Nanobody variants on the helical face of ribosomal protein uS15

The surface covered by the nanobody was a largely helical face of the small ribosomal subunit protein uS15 from Borreliella burgdorferi. Aliphatic side chains lay there among lysines and arginines, with a loop near the C-terminus at one edge. All structures and binding effects described here were computed, and none was measured.

Target sequence: MIDKKQKQKIVSEFGKNESDTGSVGVQIALITGRIKYLTEHLKINKKDHSSKRGLLKLVGQRRSLLRYYQKKDLEAYRMLISKLGLRK

Starting nanobody: EVQLVESGGGLVQPGGSLTLSCAASGFTISNYLLAWYRQAPGKKRELVAYINNEAVAGYMKSVKGRFTISRDNAKNSVYLQMNSLRAEDTAVYYCAAISPFPTLGRWGQGTLVTVSS

Modelled complex:
């Protein structure tokens, strides 16, 4: 679960300003945080099929946003995936 | 090179059936969570079905009972059997392999399924 401080840090780091919660970069960063949380949760709770379905829905959403962002601004995309630690 | 390649898409009448295939190369699917997603024009990509490394499958509500996901680790492939097709199933279907670590994932380029009279 991303708490309030972590959410604000993401908005500040990836948004145009501290109130920019709707930009694609911020959305990708927030979704990535939820994916990381659910991934760790599922290592302990392997039979939590509801969370597994939620994780997969988030993965699909992020894929769509990442492809959009990559086409719109390749350099910003590269900086974003580096900052988030996303590997191939 | 690491690739996922979907095939088996095409034009089919309502009530018809198709089998989609997804072949992996450059890596083995044994430890991956595999999934099919779809994207209709103007809509967001949505999860359709998934299958874990122990062959336990799950489905989205709209396709449960009509679609069956399966995996064949020996052929390094994942499949989607689609029965009782409806117009709303028209979409580009994507195969994905999701590792147990948070990554970009491995994605195919998609195969088009059109359900039309």
């Amino acid at each position: 679960m991303i708490d309030k401080k972590q959410k604000q840090k993401i908005v500040s780091e990836f948004g145009k300003n501290e109130s920019d919660t709707g930009s694609v970069g911020v959305q990708i960063a927030l979704i990535t945080g939820r994916i990381k949380y659910l991934t760790e949760h599922l290592k302990i709770n392997k039979k939590d099929h509801s969370s597994k379905r939620g994780l997969l829905k988030l993965v699909g959403q992020r894929r769509s946003l990442l492809r959009y962002y990559q086409k719109k601004d390749l350099e910003a995309y590269r900086m974003l995936i580096s900052k988030l630690g996303l590997r191939k | 090179e690491v690739q996922l390649v979907e095939s088996g898409g095409g034009l089919v009448q309502p009530g018809g059936s198709l089998t989609l295939s997804c072949a992996a190369s450059g890596f083995t699917i044994s430890n991956y969570l595999l999934a099919w997603y779809r994207q209709a024009p103007g809509k967001k990509r949505e999860l359709v079905a998934y299958i874990n490394n122990e062959a336990v499958a799950g489905y989205m509500k709209s396709v449960k009972g009509r679609f069956t996901i399966s995996r064949d680790n020996a052929k390094n492939s994942v499949y989607l059997q689609m029965n009782s097709l409806r117009a709303e199933d028209t979409a580009v279907y994507y195969c994905a392999a999701i590792s147990p670590f948070p990554t970009l994932g491995r994605w195919g380029q998609g195969t088009l399924v059109t359900v039309s009279s």

In the starting model, binder residues L33, L47, Y50 and I98 gathered around target L56, whose backbone accepted a hydrogen bond from binder Y37. Binder W107 rested on target V59 and R63, while the third complementarity-determining region (CDR3) reached target K36, R62 and R87. Each mutant was made from, and compared with, the best design at that point, called the parent. All mutations were in the binder.

(1) A55→G/P102→K ranked worse than the starting design, which remained the parent. Binder A55 in CDR2 had made no lasting contact, whereas P102 in CDR3 had lain against target K36. The mutant could not be placed reliably. A lysine facing another lysine may have been repelled, although both mutations could also have loosened their loops.

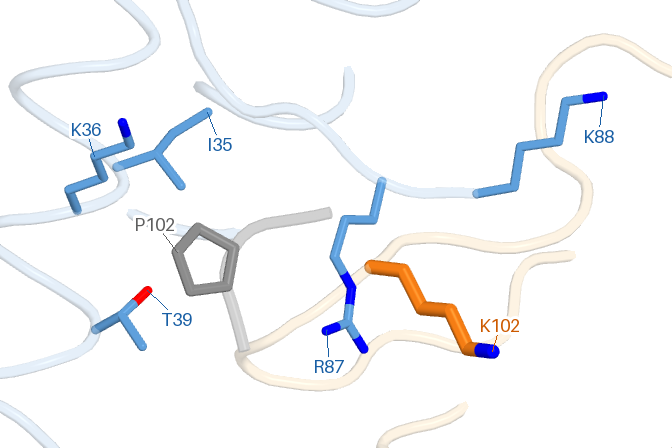
P102→K on the parent's pose near target I35, K36 and T39, with the old side chain gray, the new one orange and target residues blue. Dashes in these pictures mark polar contacts in a single prediction; only those that persist from model to model count as bonds in the text.

(2) Y50→R/L104→M came out far behind in the prediction and was dropped. Binder Y50 in CDR2 had covered target K52 and L56, and L104 in CDR3 had nestled against target I81, L86 and R87. No dependable arrangement emerged. Arginine plausibly suited a leucine flanked by positive charges poorly, but its effect could not be separated from that of the more flexible methionine.

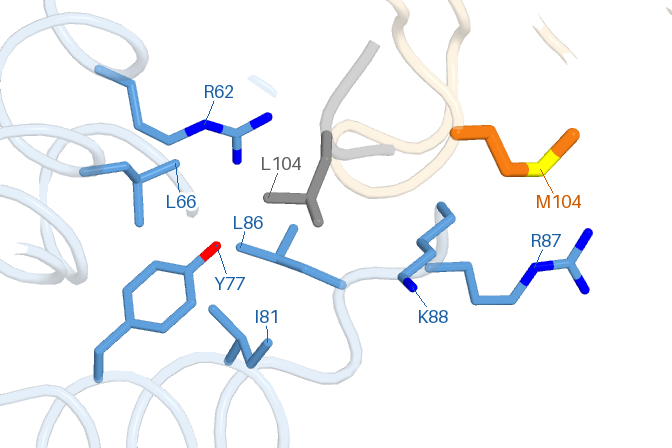
L104→M on the parent's pose, among target I81, L86 and R87.

(3) N52→L/T103→P was expected to reduce affinity sharply, so the parent stood. Binder N52 in CDR2 had only grazed target K52, while T103 in CDR3 had formed a backbone hydrogen bond with target R62. Proline restricts the backbone and might have disturbed that geometry, though the mutant's position was too uncertain to tell.

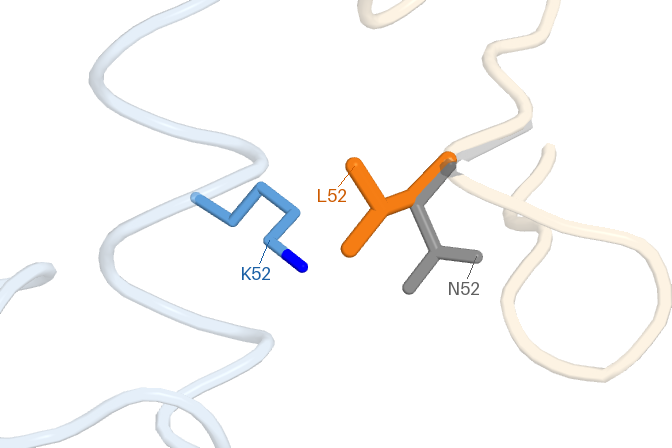
N52→L on the parent's pose, beside target K52.

(4) With P100→L/T103→L, the modelled interaction got stronger, and this mutant became the parent. At CDR3 position 100, faint contact with target T39 and K43 gave way to equally faint contact with T39, K52 and L55. Position 103 exchanged its hydrogen bond to target R62 for packing against I35. The binder also shifted, bringing its F101 onto target T39, L42 and K43, while binder Y50, P102 and L104 lost their packing on target K52, K36 and L86, respectively. The gain probably reflected a better nonpolar fit of the whole loop and could not be assigned to either leucine.

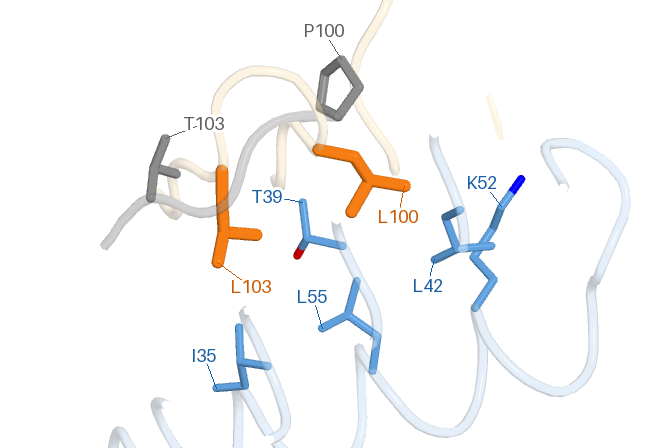
P100→L/T103→L near target I35, T39, L42, K52 and L55, with the old binder laid onto the new pose.

(5) L100→I ranked about the same and was not kept. Isoleucine settled against target K52 and L55, which leucine had merely brushed, so closer contact here brought no evident advantage.

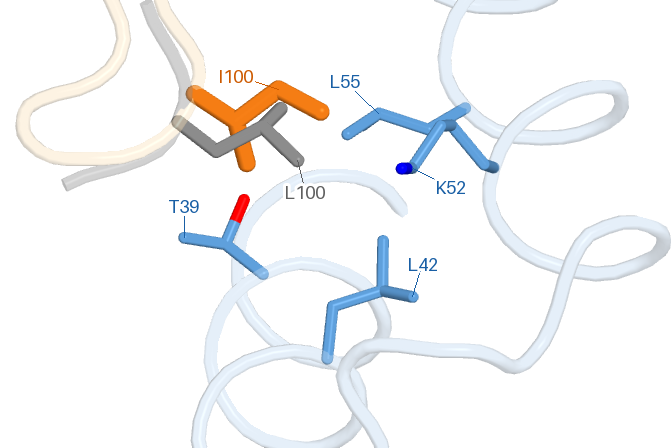
L100→I beside target T39, L42, K52 and L55.

(6) Y50→Q was expected to hurt binding severely and was discarded. The tyrosine had lain against target L56, and with glutamine no convincing complex was obtained. This single mutation isolated the importance of binder position 50, where a flexible polar amide presumably could not replace a broad aromatic face against leucine.

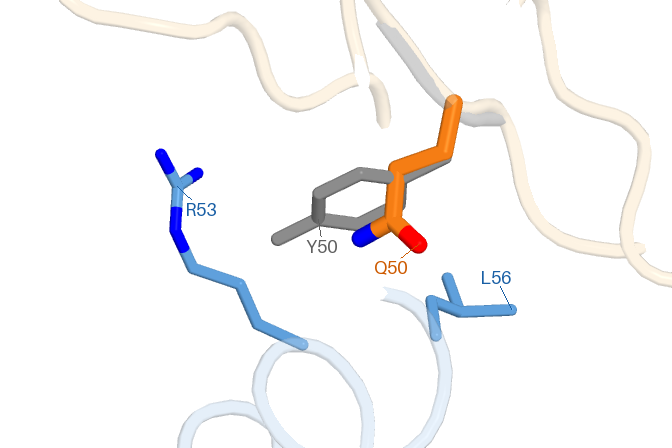
Y50→Q on the parent's pose, next to target R53 and L56.

(7) Y59→F/L100→I came out level in the prediction, leaving the parent in place. Binder residue 59 in CDR2 kept its backbone hydrogen bond with target R53, an interaction that did not need the tyrosine hydroxyl. Binder I100 again met target K52 and L55, while framework R45 lost its packing against target R63.

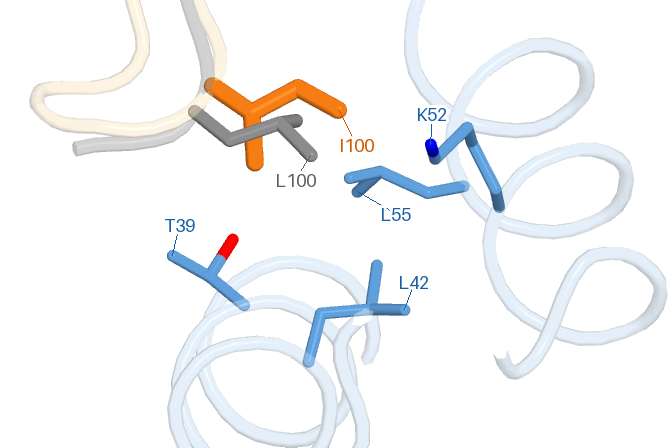
L100→I in the double mutant, with target T39, L42, K52 and L55.

(8) G58→N was expected to enhance affinity and was carried forward. The glycine in CDR2 had no consistent partner, and asparagine only just reached target R53. So light a contact did not explain the gain, although replacing glycine may have steadied the backbone.

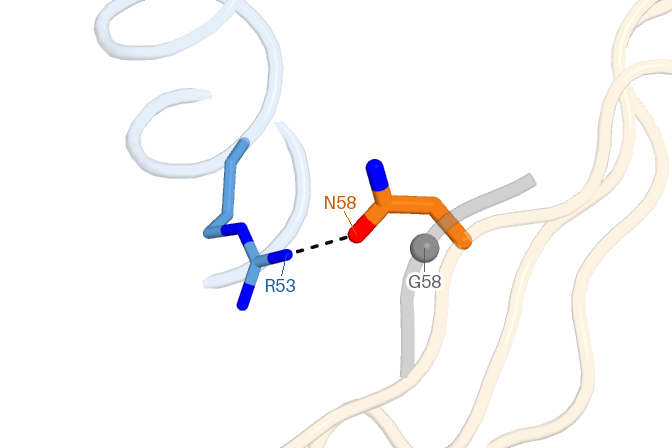
G58→N alongside target R53.

(9) The modelled interaction got weaker with F101→M/L103→N, and the parent was retained. Binder F101 had spanned target T39, L42 and K43, whereas methionine only skimmed T39. Binder L103, which in this parent leaned on target V59, gave way to an asparagine with a backbone hydrogen bond to target R62. New packing of binder L33 and Y50 on target K52, and of binder L100 on target L42, apparently did not repay the lost nonpolar contact.

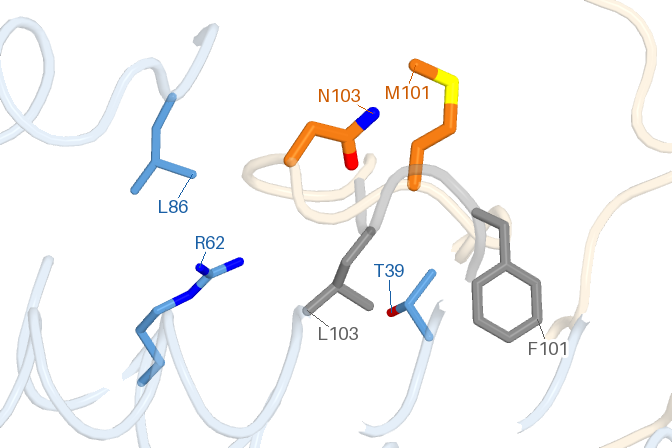
F101→M/L103→N near target T39, R62 and L86, with the old binder laid onto the new pose.

(10) I98→R/F101→R ranked far worse and was set aside. In the parent's CDR3, I98 had adjoined target L56 and F101 had covered the patch around target L42. The mutant had no well-defined placement. It put positive charges at nonpolar contacts on an already basic surface, and either arginine could have been responsible.

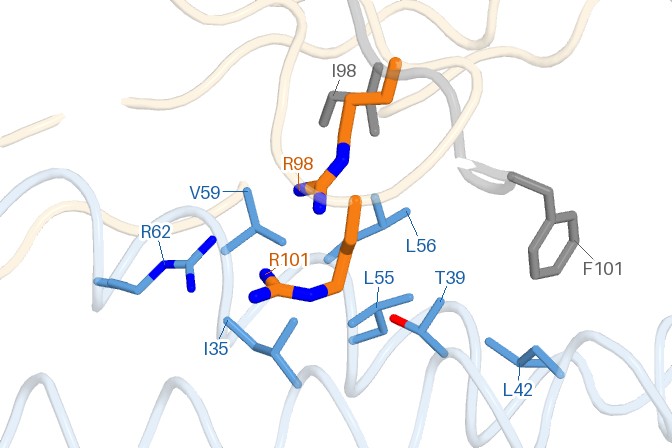
I98→R/F101→R on the parent's pose, facing target T39, L42, L55 and L56.

(11) L104→E/G105→D came out ahead in the prediction and became the parent. Binder L104 had by now been only marginally in contact with target R87, and glutamate formed a salt bridge there. Binder G105 had lacked a stable contact, whereas aspartate lay against target V59 and formed a salt bridge with R62. Binder L103 also gained packing on target I35 and L55. The acidic pair seemed to complement this arginine-bearing edge, though this mutant alone could not apportion the benefit.

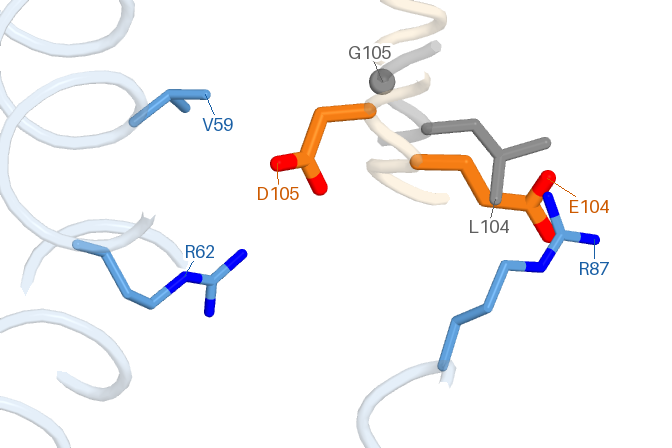
L104→E/G105→D with target V59, R62 and R87.

(12) R106→Y left predicted affinity essentially unchanged and was not adopted. The CDR3 arginine had been close to the like charge of target R87, and tyrosine packed against that residue instead. In the framework, binder Q39 took over from R45 in hydrogen bonding to target S64. The apparent repulsion may therefore have cost little.

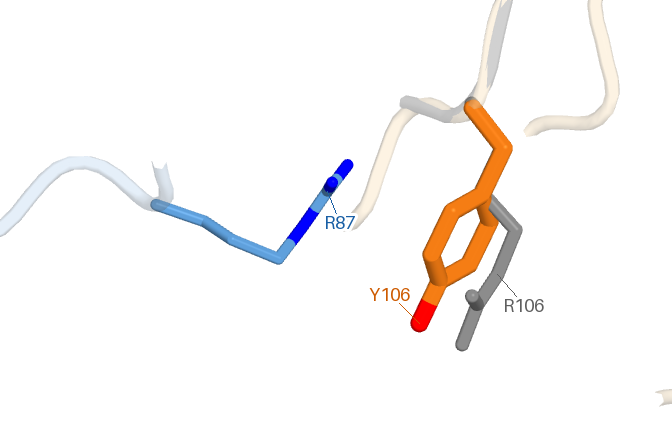
R106→Y opposite target R87.

(13) For I98→N/L103→P, the modelled interaction got much weaker, and neither mutation was kept. Binder I98 had engaged target L56, and L103 had fitted against target I35, L55 and V59. No trustworthy pose was found. A polar amide at the first site and a backbone constraint at the second were both plausible causes.

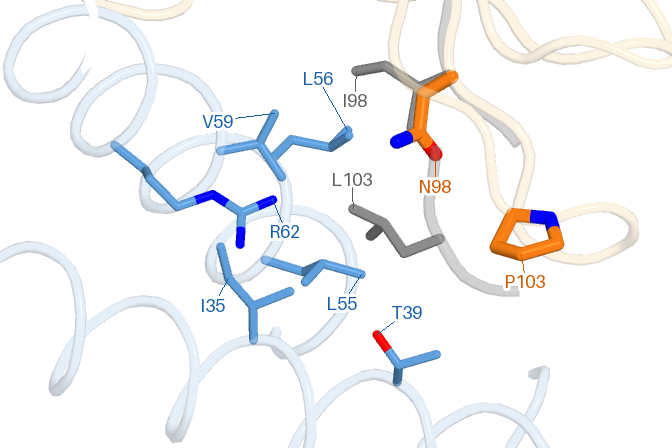
I98→N/L103→P on the parent's pose, near target I35, L55, L56 and V59.

(14) I98→Q/F101→M was expected to reduce affinity greatly, and the parent stayed. The mutations removed the branched hydrocarbon beside target L56 and the ring over target T39, L42 and K43, leaving the binder's position unresolved. Methionine at 101 had also appeared in the milder loss of mutant 9, which hinted at a cost from glutamine, although the backgrounds differed.

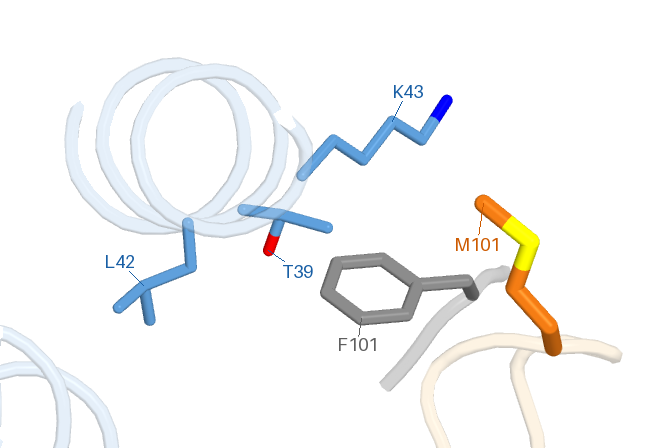
F101→M on the parent's pose, over target T39, L42 and K43.

(15) I98→S/E104→S fell far behind in the prediction and was rejected. Serine offered neither the nonpolar bulk that binder I98 had presented to target L56 nor the charge that E104 had paired with target R87. Without a reliable model of the complex, the share of each loss remained open.

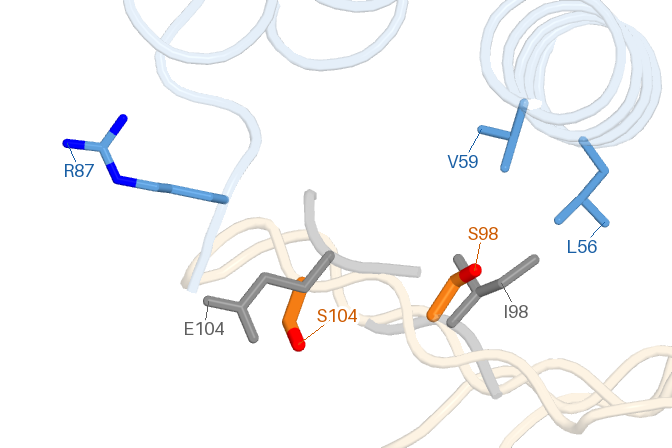
I98→S/E104→S on the parent's pose, with target L56, V59 and R87.

(16) N58→F was expected neither to help nor to hurt, so asparagine remained. A glancing contact with target R53 was traded for one with target H49. That such different side chains served equally was consistent with a benefit from simply replacing glycine.

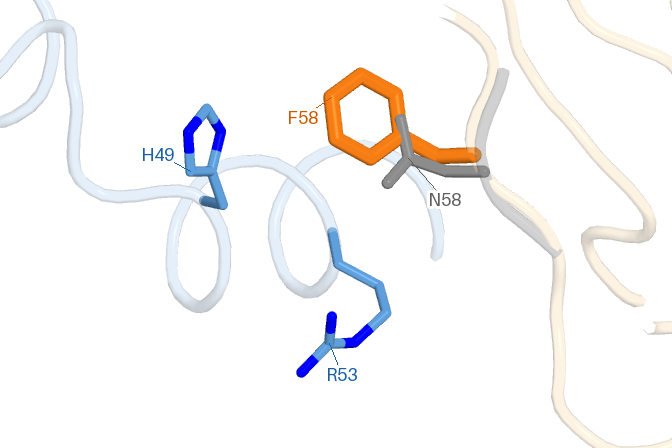
N58→F near target H49 and R53.

(17) E104→L/R106→Y ranked on a par with the parent and did not replace it. Binder residue 104 lost its salt bridge and scarcely reached target R87, but Y106 packed against that arginine and D105 gained a backbone hydrogen bond to it. Binder R45 lost its hydrogen bond to target S64, and binder L103 its packing on target L55. Since R106→Y alone had been neutral, the glutamate appeared dispensable.

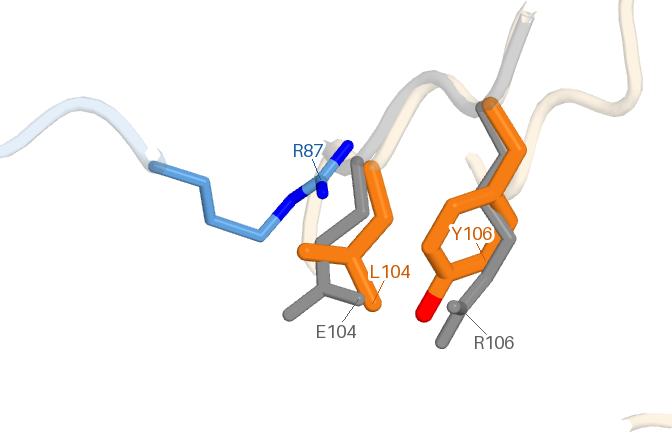
E104→L/R106→Y around target R87.

(18) E104→Y made no appreciable difference to the modelled interaction, and glutamate was retained. Tyrosine lay against target R87 in place of the salt bridge. Together with mutant 17, this suggested that D105 had supplied more of the gain in mutant 11, and that I98→S had been the likelier liability in mutant 15.

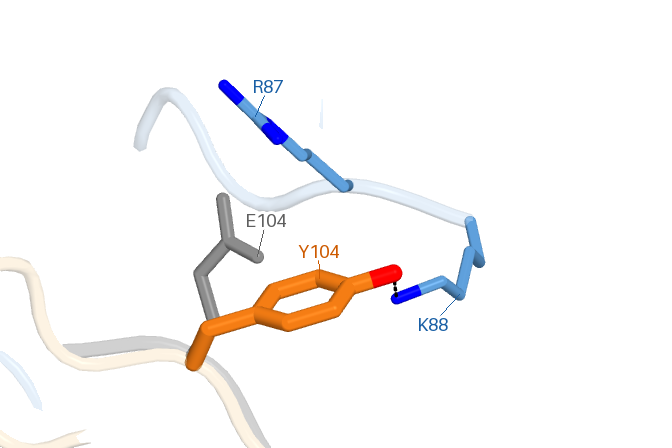
E104→Y beside target R87 and K88.

The best design overall was mutant 11, which carried G58→N/P100→L/T103→L/L104→E/G105→D. It ranked far better than the start, and its interface was predicted with confidence.

Final nanobody: EVQLVESGGGLVQPGGSLTLSCAASGFTISNYLLAWYRQAPGKKRELVAYINNEAVANYMKSVKGRFTISRDNAKNSVYLQMNSLRAEDTAVYYCAAISLFPLEDRWGQGTLVTVSS

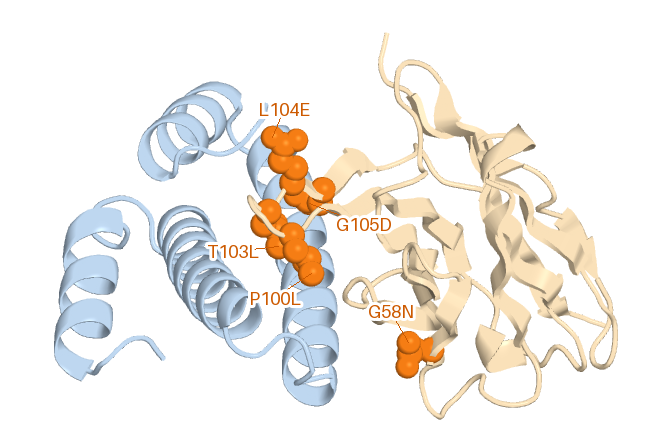
The whole final complex, with the target pale blue, the binder pale orange and side chains that differ from the start as orange spheres.

Taken together, the predictions favored a binder that surrounded target L56 with aromatic and aliphatic side chains. The evidence was most direct for binder Y50. Every mutant with a polar or charged replacement for I98 also ranked far worse, although each carried a second mutation. Binder L33, Y37 and L47 completed this cluster, with W107 nearby on target V59, but these were never varied. In CDR3, the preferred designs had an aromatic F101 over target T39, L42 and K43, and an aliphatic L103 against target I35, L55 and V59, again on the evidence of paired mutations.

Beside this nonpolar core, the predictions favored an acidic residue at binder position 105, facing target R62. Other binder positions were more permissive: 58 accepted asparagine or phenylalanine, 59 tyrosine or phenylalanine, 100 leucine or isoleucine, 104 glutamate, leucine or tyrosine, and 106 arginine or tyrosine. The changes to avoid, as far as the models could separate them, were polar or charged side chains in place of Y50 or I98, loss of the ring at 101, proline at 103, and added positive charge where the binder met this basic surface.